Q: The target is a 2'-5' RNA ligase family protein from an unclassified Cryobacterium.

Target sequence: MGRFVIILPLESLNVGDGFVTADWPLHVTVVPPFRTRCTAEQLREAMTAVARAREPLRITVGPDDWFGHRKDVLVSLVTDDGRIQKLHDNLLVTLRRCLVDHETLSHVGRGYRPHITATRHGRVTDGERYTLPQLALVDMATPHGDPPRVTRATVDLGGR

Starting binder: DFLEKYEDVIFDPDTYMHYSGKEMDELLEEIANNPEVLEYILENPEKLLPSFRDAFFDHLKKRR

Backbone model:
Amino acid sequence: MGRFVIILPLESLNVGDGFVTADWPLHVTVVPPFRTRCTAEQLREAMTAVARAREPLRITVGPDDWFGHRKDVLVSLVTDDGRIQKLHDNLLVTLRRCLVDHETLSHVGRGYRPHITATRHGRVTDGERYTLPQLALVDMATPHGDPPRVTRATVDLGGR
Amino acid sequence: DFLEKYEDVIFDPDTYMHYSGKEMDELLEEIANNPEVLEYILENPEKLLPSFRDAFFDHLKKRR
């Protein structure tokens, strides 16, 4: 049983890139952490199918917000005329047979709020614009491993 | 893996931020009563999401 997350990083990642929570590259989460019996290659193939029909996503950074019940997670909201939401929705549909516990995924579908979480090493600022060209599949199977996160696949948006 | 149930909330701010206060209190108490998970947290505080770490240690203080 594997565990993964699918993200749009602000700077492109390479397969094998590893990081800890404090060193997460800035990104927009598209599919929150999920468990699966699918292999990383099966997940990459599904991601490729969804990404082929899309262009790199142009986003605008919106206002700050504080998420969490303690208001202790600083985020920057993002806008893109609903294109990230559609990507999120299409990935969930395409991956549905791979998602073992999709009913326990909070904040998917209508509850999904695209954002960029601030890190110790950086954040984005209201009004900034980015083009997000890549989906990355990040392995989370060994949370106490070193590094606890490893990029297992990358897929470019817009590869006709 | 003894962390499997909790690892998303312990390490991922996007998962952590979506728990309500009631859900988080229940989870923190459950973790505090799980010796293997508690031991991992106490031995590896630097690996945790800082927001979760602070919430958990505040919870431990309140349990007395």

A: All structures and binding changes here are computed predictions, not measurements.

Q: In the first step, would editing the binder's Tyr16 to His and Leu49 to Phe be a gain or a loss?

A: A predicted loss. Tyr16 hydrogen-bonds to the target's Asp72 and rests against it and Val73, while Leu49 makes no lasting contact. The variant cannot be placed reliably. The shorter histidine may fall short of Asp72, though either edit could be responsible.

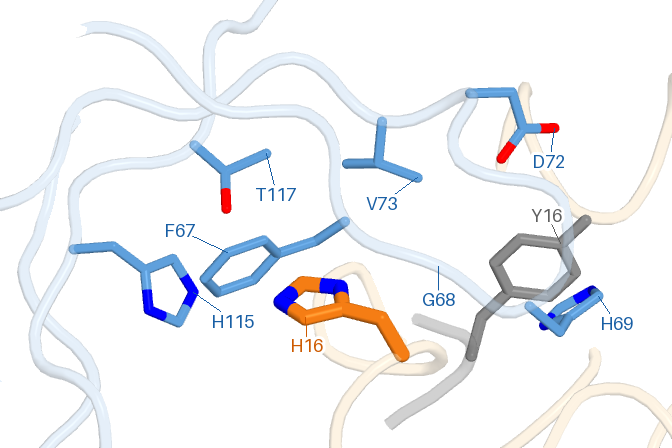
Tyr16 to His near the target's Asp72 and Val73, with the old side chain gray, the new one orange and target residues blue. Throughout, dashed lines are the polar contacts of just the one model drawn; the text follows the consensus of the predictions, so the two can differ.

Q: How do Lys47 to Glu and Asp58 to Tyr affect recognition of the target?

A: Predicted recognition is essentially the same, so the start remains the running best. Tyr58 only grazes the target's Arg70, where Asp58 forms a salt bridge, suggesting that this bridge is dispensable here. Neither residue at 47 holds a contact.

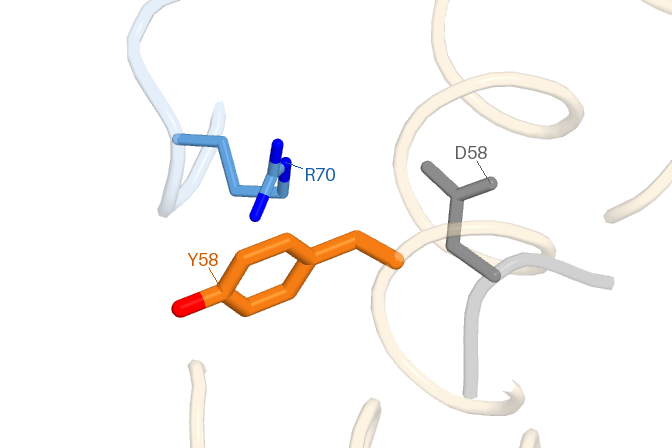
Asp58 to Tyr beside the target's Arg70.

Q: What is the expected outcome of Phe11 to His and Met17 to Tyr?

A: Probably diminished binding, with no dependable pose. Phe11 lies against the target's Pro143, and Met17 against its Phe67, Val73 and His115. A rigid, more polar ring may fit that largely hydrophobic patch less well than flexible methionine.

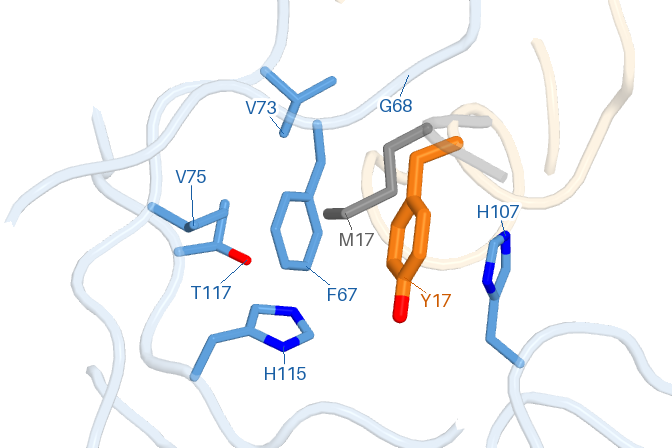
Met17 to Tyr among the target's Phe67, Val73 and His115.

Q: Are His18 to Met and Glu39 to Ser likely to harm binding?

A: No, they are likely beneficial, and this becomes the running best. Met18 keeps histidine's contact with the target's His107 and adds Pro32, a good nonpolar partner. That plausibly outweighs the binder's Asp14 losing its hydrogen bond to the target's Thr29. Position 39 makes no stable contact, but its share is not isolated.

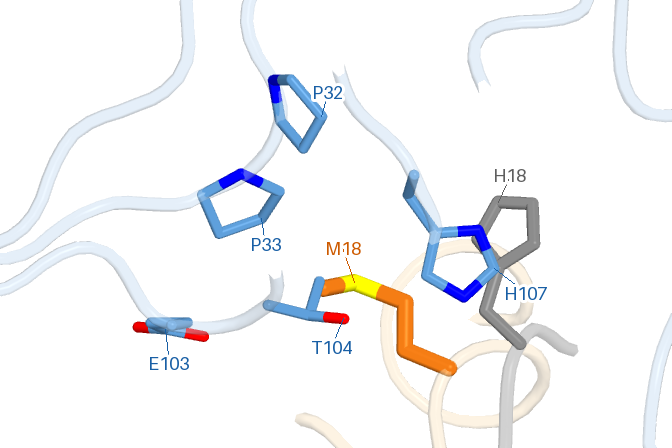
His18 to Met near the target's Pro32 and His107.

Q: Do Glu4 to Asp and Phe11 to Glu improve affinity?

A: No, predicted affinity drops. Asp4 retains contact with the target's Pro143 and adds a backbone hydrogen bond to its Arg3. But Phe11 covers the target's Thr21 and Ala22 in the running best, and Glu11 reaches only Thr21. Trading hydrophobic packing for a charge may be the cost.

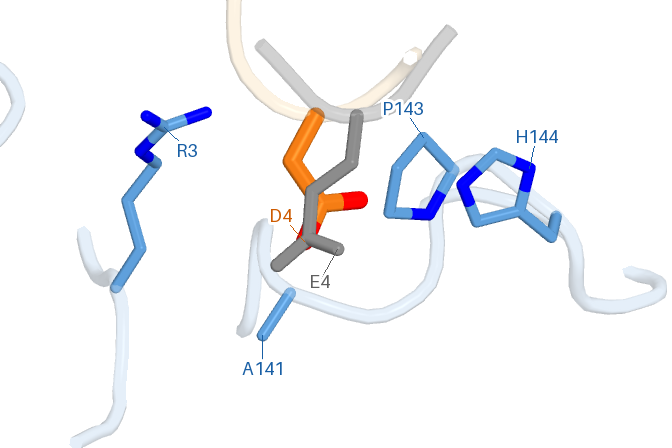
Glu4 to Asp near the target's Arg3 and Pro143, with the old binder laid onto the new pose.

Q: Do Met17 to Tyr and Met18 to His undermine what the running best does well?

A: Yes, severely, and the prediction finds no trustworthy pose. The methionines cover the target's Phe67, Val73, Pro32 and His107. Since the starting binder docks with His18, Tyr17 is the stronger suspect.

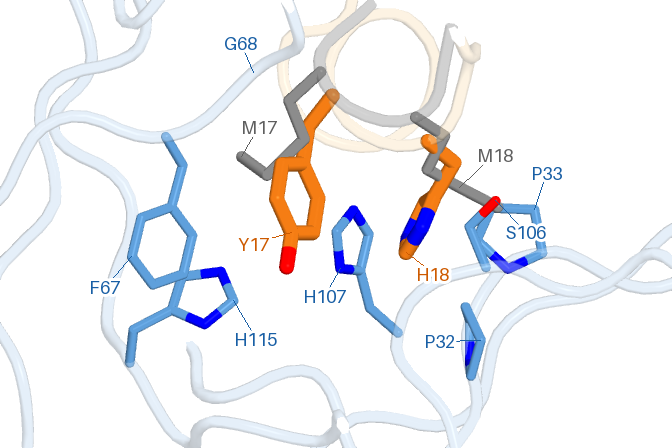
Met17 to Tyr and Met18 to His near the target's Phe67, Pro32 and His107.

Q: Would Ser51 to Asn and Ala55 to Lys be a gain or a loss?

A: A large predicted loss, leaving the docking uncertain. Ser51 hydrogen-bonds to the backbone of the target's Asp72, and Ala55 sits against its Arg70. Lysine could both crowd and repel that arginine.

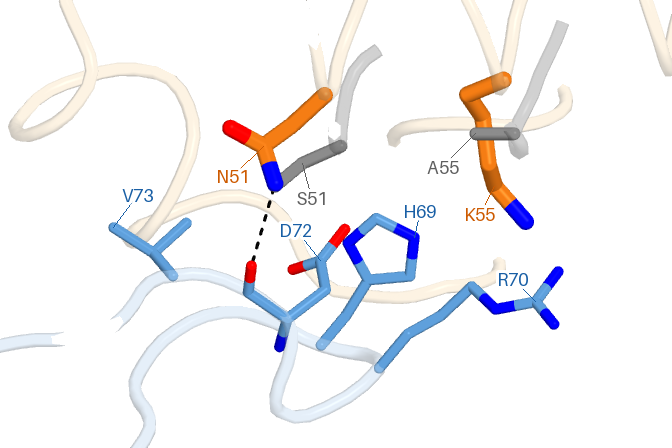
Ser51 to Asn and Ala55 to Lys near the target's Asp72 and Arg70.

Q: What happens to recognition with Tyr19 to Phe and Lys47 to Asp?

A: Predicted recognition suffers. Either ring at 19 just brushes the target's His69, and Asp47 loses lysine's faint contact with the target's Arg120. Such small differences do not explain the drop.

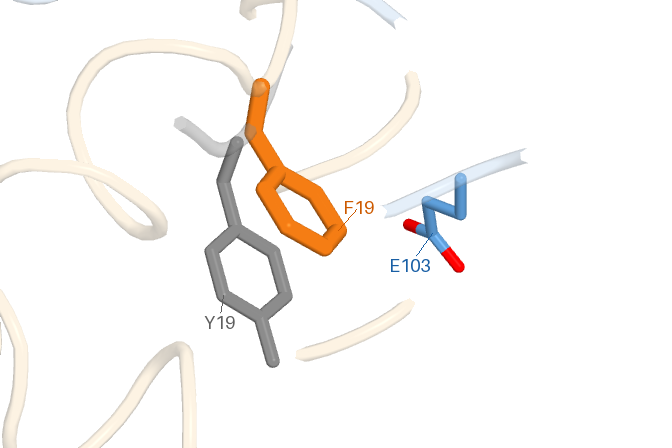
Tyr19 to Phe, with the target's Glu103.

Q: What should we expect from Glu46 to Pro and Leu48 to Ala?

A: Probably weaker binding. Neither loop position holds onto the target before or after, so contacts offer no explanation. The binder's own shape may be affected.

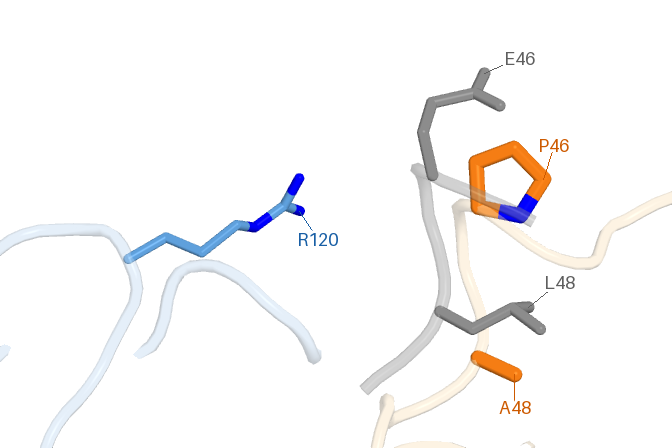
Glu46 to Pro and Leu48 to Ala, with the target's Arg120.

Q: Are Phe11 to Ser, Asp12 to Trp and Met18 to Gln likely to be harmful?

A: Yes, likely harmful. Trp12 packs against the target's Val5, Trp24, Pro33 and Met140, where aspartate makes only glancing contacts. Ser11 and Gln18 hydrogen-bond to the target's Arg149 and His107 but give up its Ala22 and Pro32, and the binder's Asp14 swaps the target's His27 for Thr29 and His115. The new contacts apparently do not repay those lost.

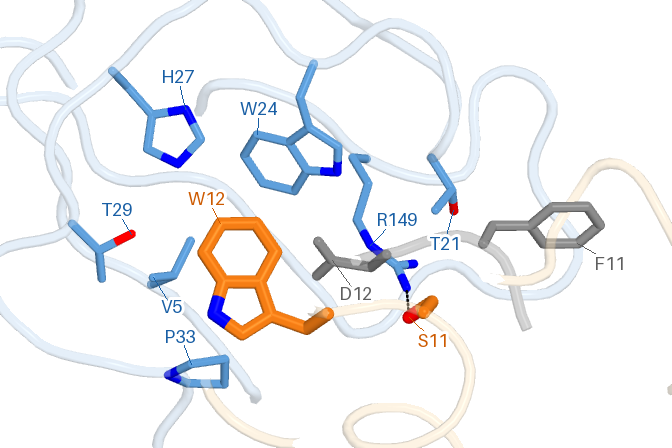
Asp12 to Trp and Phe11 to Ser near the target's Thr21, Trp24, Pro33 and Arg149.

Q: Is affinity improved by Glu7 to Arg and Ala55 to Phe?

A: No, predicted affinity drops sharply, without a credible pose. Glu7 hydrogen-bonds to the target's Thr21, and reversing its charge near the target's Arg149 could be costly. Phenylalanine may also be too bulky where Ala55 meets the target's Arg70.

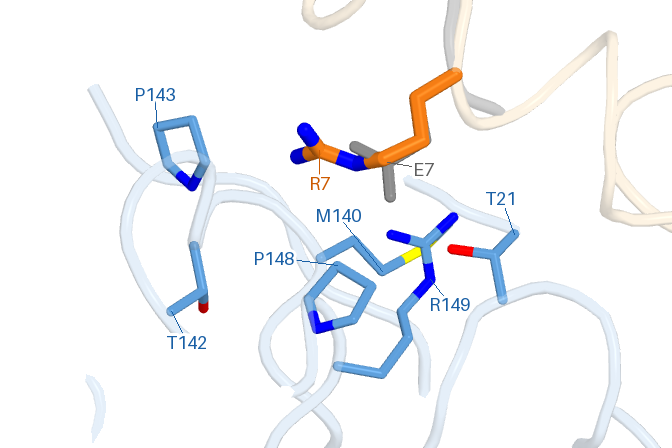
Glu7 to Arg near the target's Thr21 and Arg149, with the variant laid onto the earlier pose.

Q: Do Asp8 to Glu and Ala55 to Ser undermine the running best?

A: Yes, greatly, and the model cannot settle on a pose. Asp8 forms salt bridges with the target's Arg3 and Arg149, which may depend on length as well as charge. Alternatively, even serine may be unwelcome against the target's Arg70.

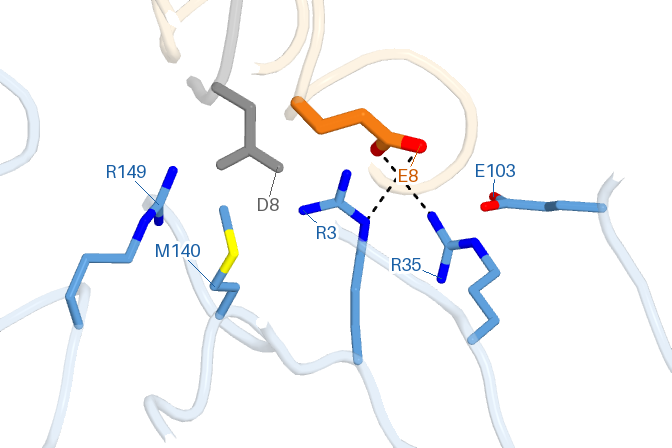
Asp8 to Glu near the target's Arg3 and Arg149.

Q: Would Asp1 to Tyr, Asp12 to Leu and Tyr19 to Leu be a gain or a loss?

A: A predicted loss. Positions 1 and 19 still only skim the target. Leu12 packs more closely against the target's Thr21, Trp24 and Met140, but the binder's Asp14 loses its hydrogen bonds to the target's His27 and Thr117. As with tryptophan, hydrophobic bulk at 12 may disturb that neighbour.

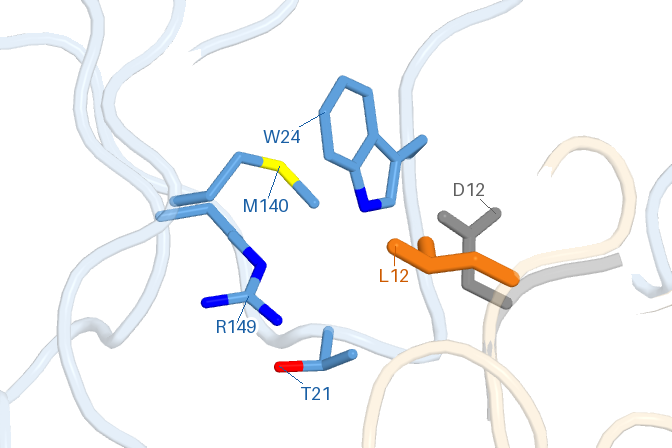
Asp12 to Leu among the target's Thr21, Trp24 and Met140.

Q: How does recognition respond to Phe11 to Gly and Tyr16 to Phe?

A: It suffers heavily in the prediction, and no reliable pose emerges. Glycine removes the ring lying on the target's Thr21 and Ala22 and may loosen the binder's helix. Phe16 lacks the hydroxyl to bond with the target's Asp72. Either could matter.

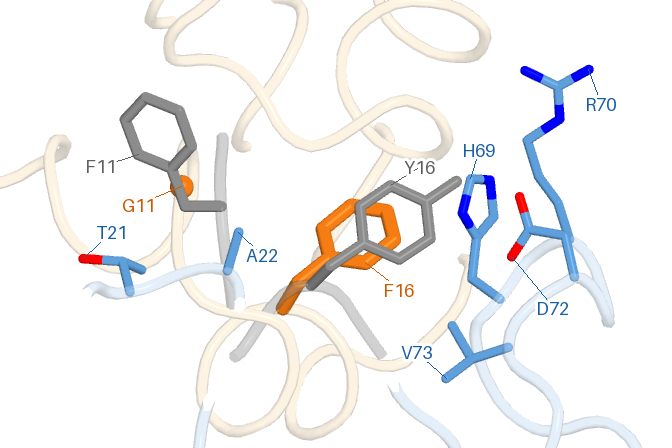
Phe11 to Gly and Tyr16 to Phe near the target's Thr21, Ala22 and Asp72.

Q: What is the expected outcome of Asp12 to Asn, Tyr19 to Met and Ser51 to Pro?

A: Probably improved binding, and this becomes the running best. Asn12, similar in size to aspartate but able to donate hydrogen bonds, engages the backbone of the target's Thr21. Pro51 stays against the target's Asp72 without serine's hydrogen bond, and Met19 remains peripheral. No single edit can take the credit.

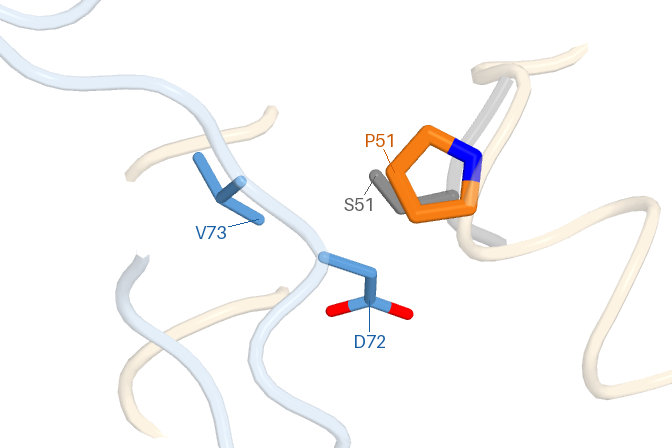
Ser51 to Pro beside the target's Asp72 and Val73.

Q: Are Gly21 to Ser and Lys47 to Leu likely to hurt binding?

A: Yes, likely very harmful. Ser21 presses on the target's His69, which glycine hardly reaches, and the binder's Met17 adds the target's Val75. Position 47 stays uninvolved. These added contacts leave the loss unexplained.

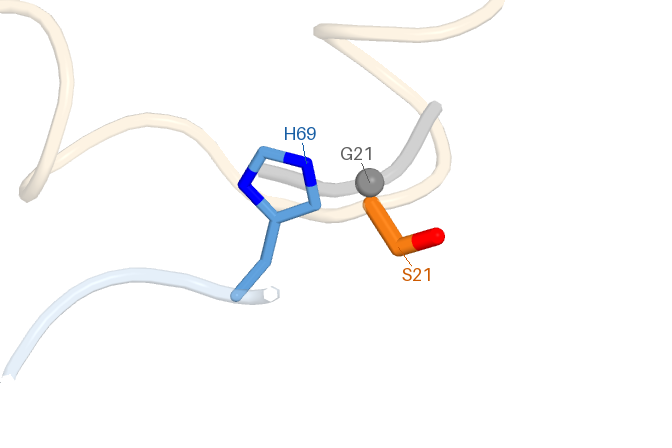
Gly21 to Ser beside the target's His69.

Q: Do Lys47 to Leu and Asp54 to Lys raise affinity?

A: No, predicted affinity falls steeply. Lys54 puts a positive charge near the target's Arg70, where aspartate makes light contact, so repulsion is plausible. Leu47 only brushes the target's Arg120, but it features in the previous step too and may contribute.

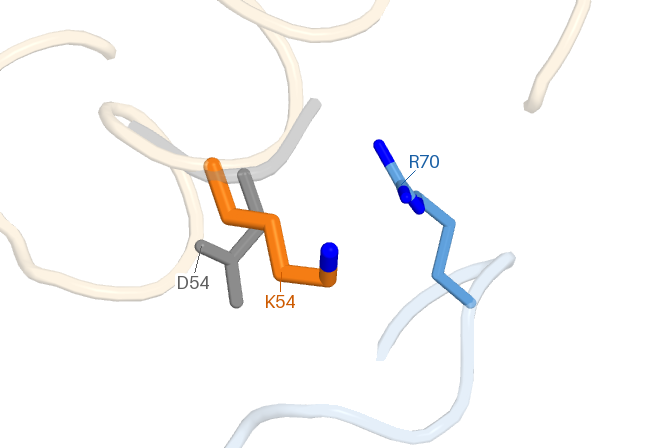
Asp54 to Lys beside the target's Arg70.

Q: Do Thr15 to Ala and Asn34 to Asp undermine the running best?

A: No, they are predicted to build on it, and both are kept. Neither position keeps contact with the target, yet the binder's Glu4 gains the target's Thr142 and its Glu7 gains Pro143. The effect seems indirect, perhaps through alanine stabilising its helix.

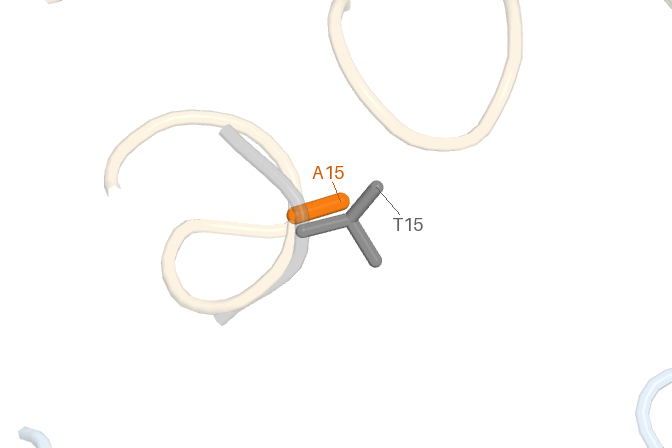
Thr15 to Ala, with no target residue close enough to draw.

Q: Which design is best overall?

A: That last one, predicted to bind far better than the start, with a confidently modelled interface. It carries Asp12 to Asn, Thr15 to Ala, His18 to Met, Tyr19 to Met, Asn34 to Asp, Glu39 to Ser and Ser51 to Pro.

Final binder: DFLEKYEDVIFNPDAYMMMSGKEMDELLEEIANDPEVLSYILENPEKLLPPFRDAFFDHLKKRR

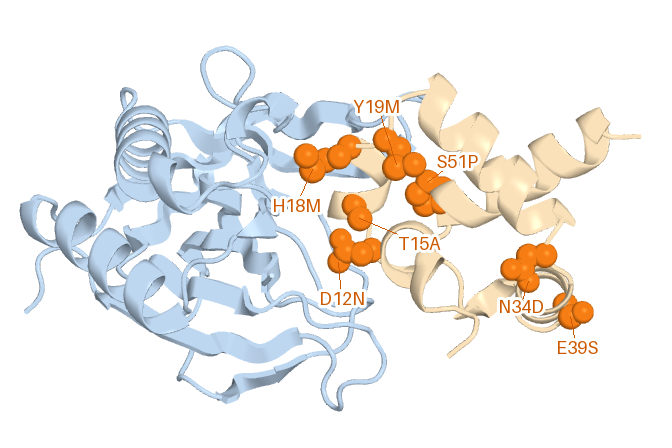
The final complex, with the target pale blue, the binder pale orange and side chains differing from the start as orange spheres.

Q: What does this target want from a binder?

A: The predictions favor an acidic first helix, with Glu4 at the target's His144, Glu7 at its Thr21 and Asp8 between its Arg3 and Arg149. Next come a hydrophobic Phe11 against the target's Ala22 and a small, polar Asn12 at its Thr21 backbone. In the binder's second helix, Asp14 bonds to the target's His27 and Thr117, and Tyr16 to its Asp72. Flexible, nonpolar methionines at 17 and 18 cover the target's Phe67, Val73, Pro32 and His107. Compact Pro51 and Ala55 meet the target's Asp72 and Arg70.

The predictions argue against positive charge near the target's arginines, hydrophobic bulk at binder position 12, tyrosine at 17, leucine at 47, and replacing Phe11, Tyr16 or Ala55. Every step combines edits, so these preferences remain inferences.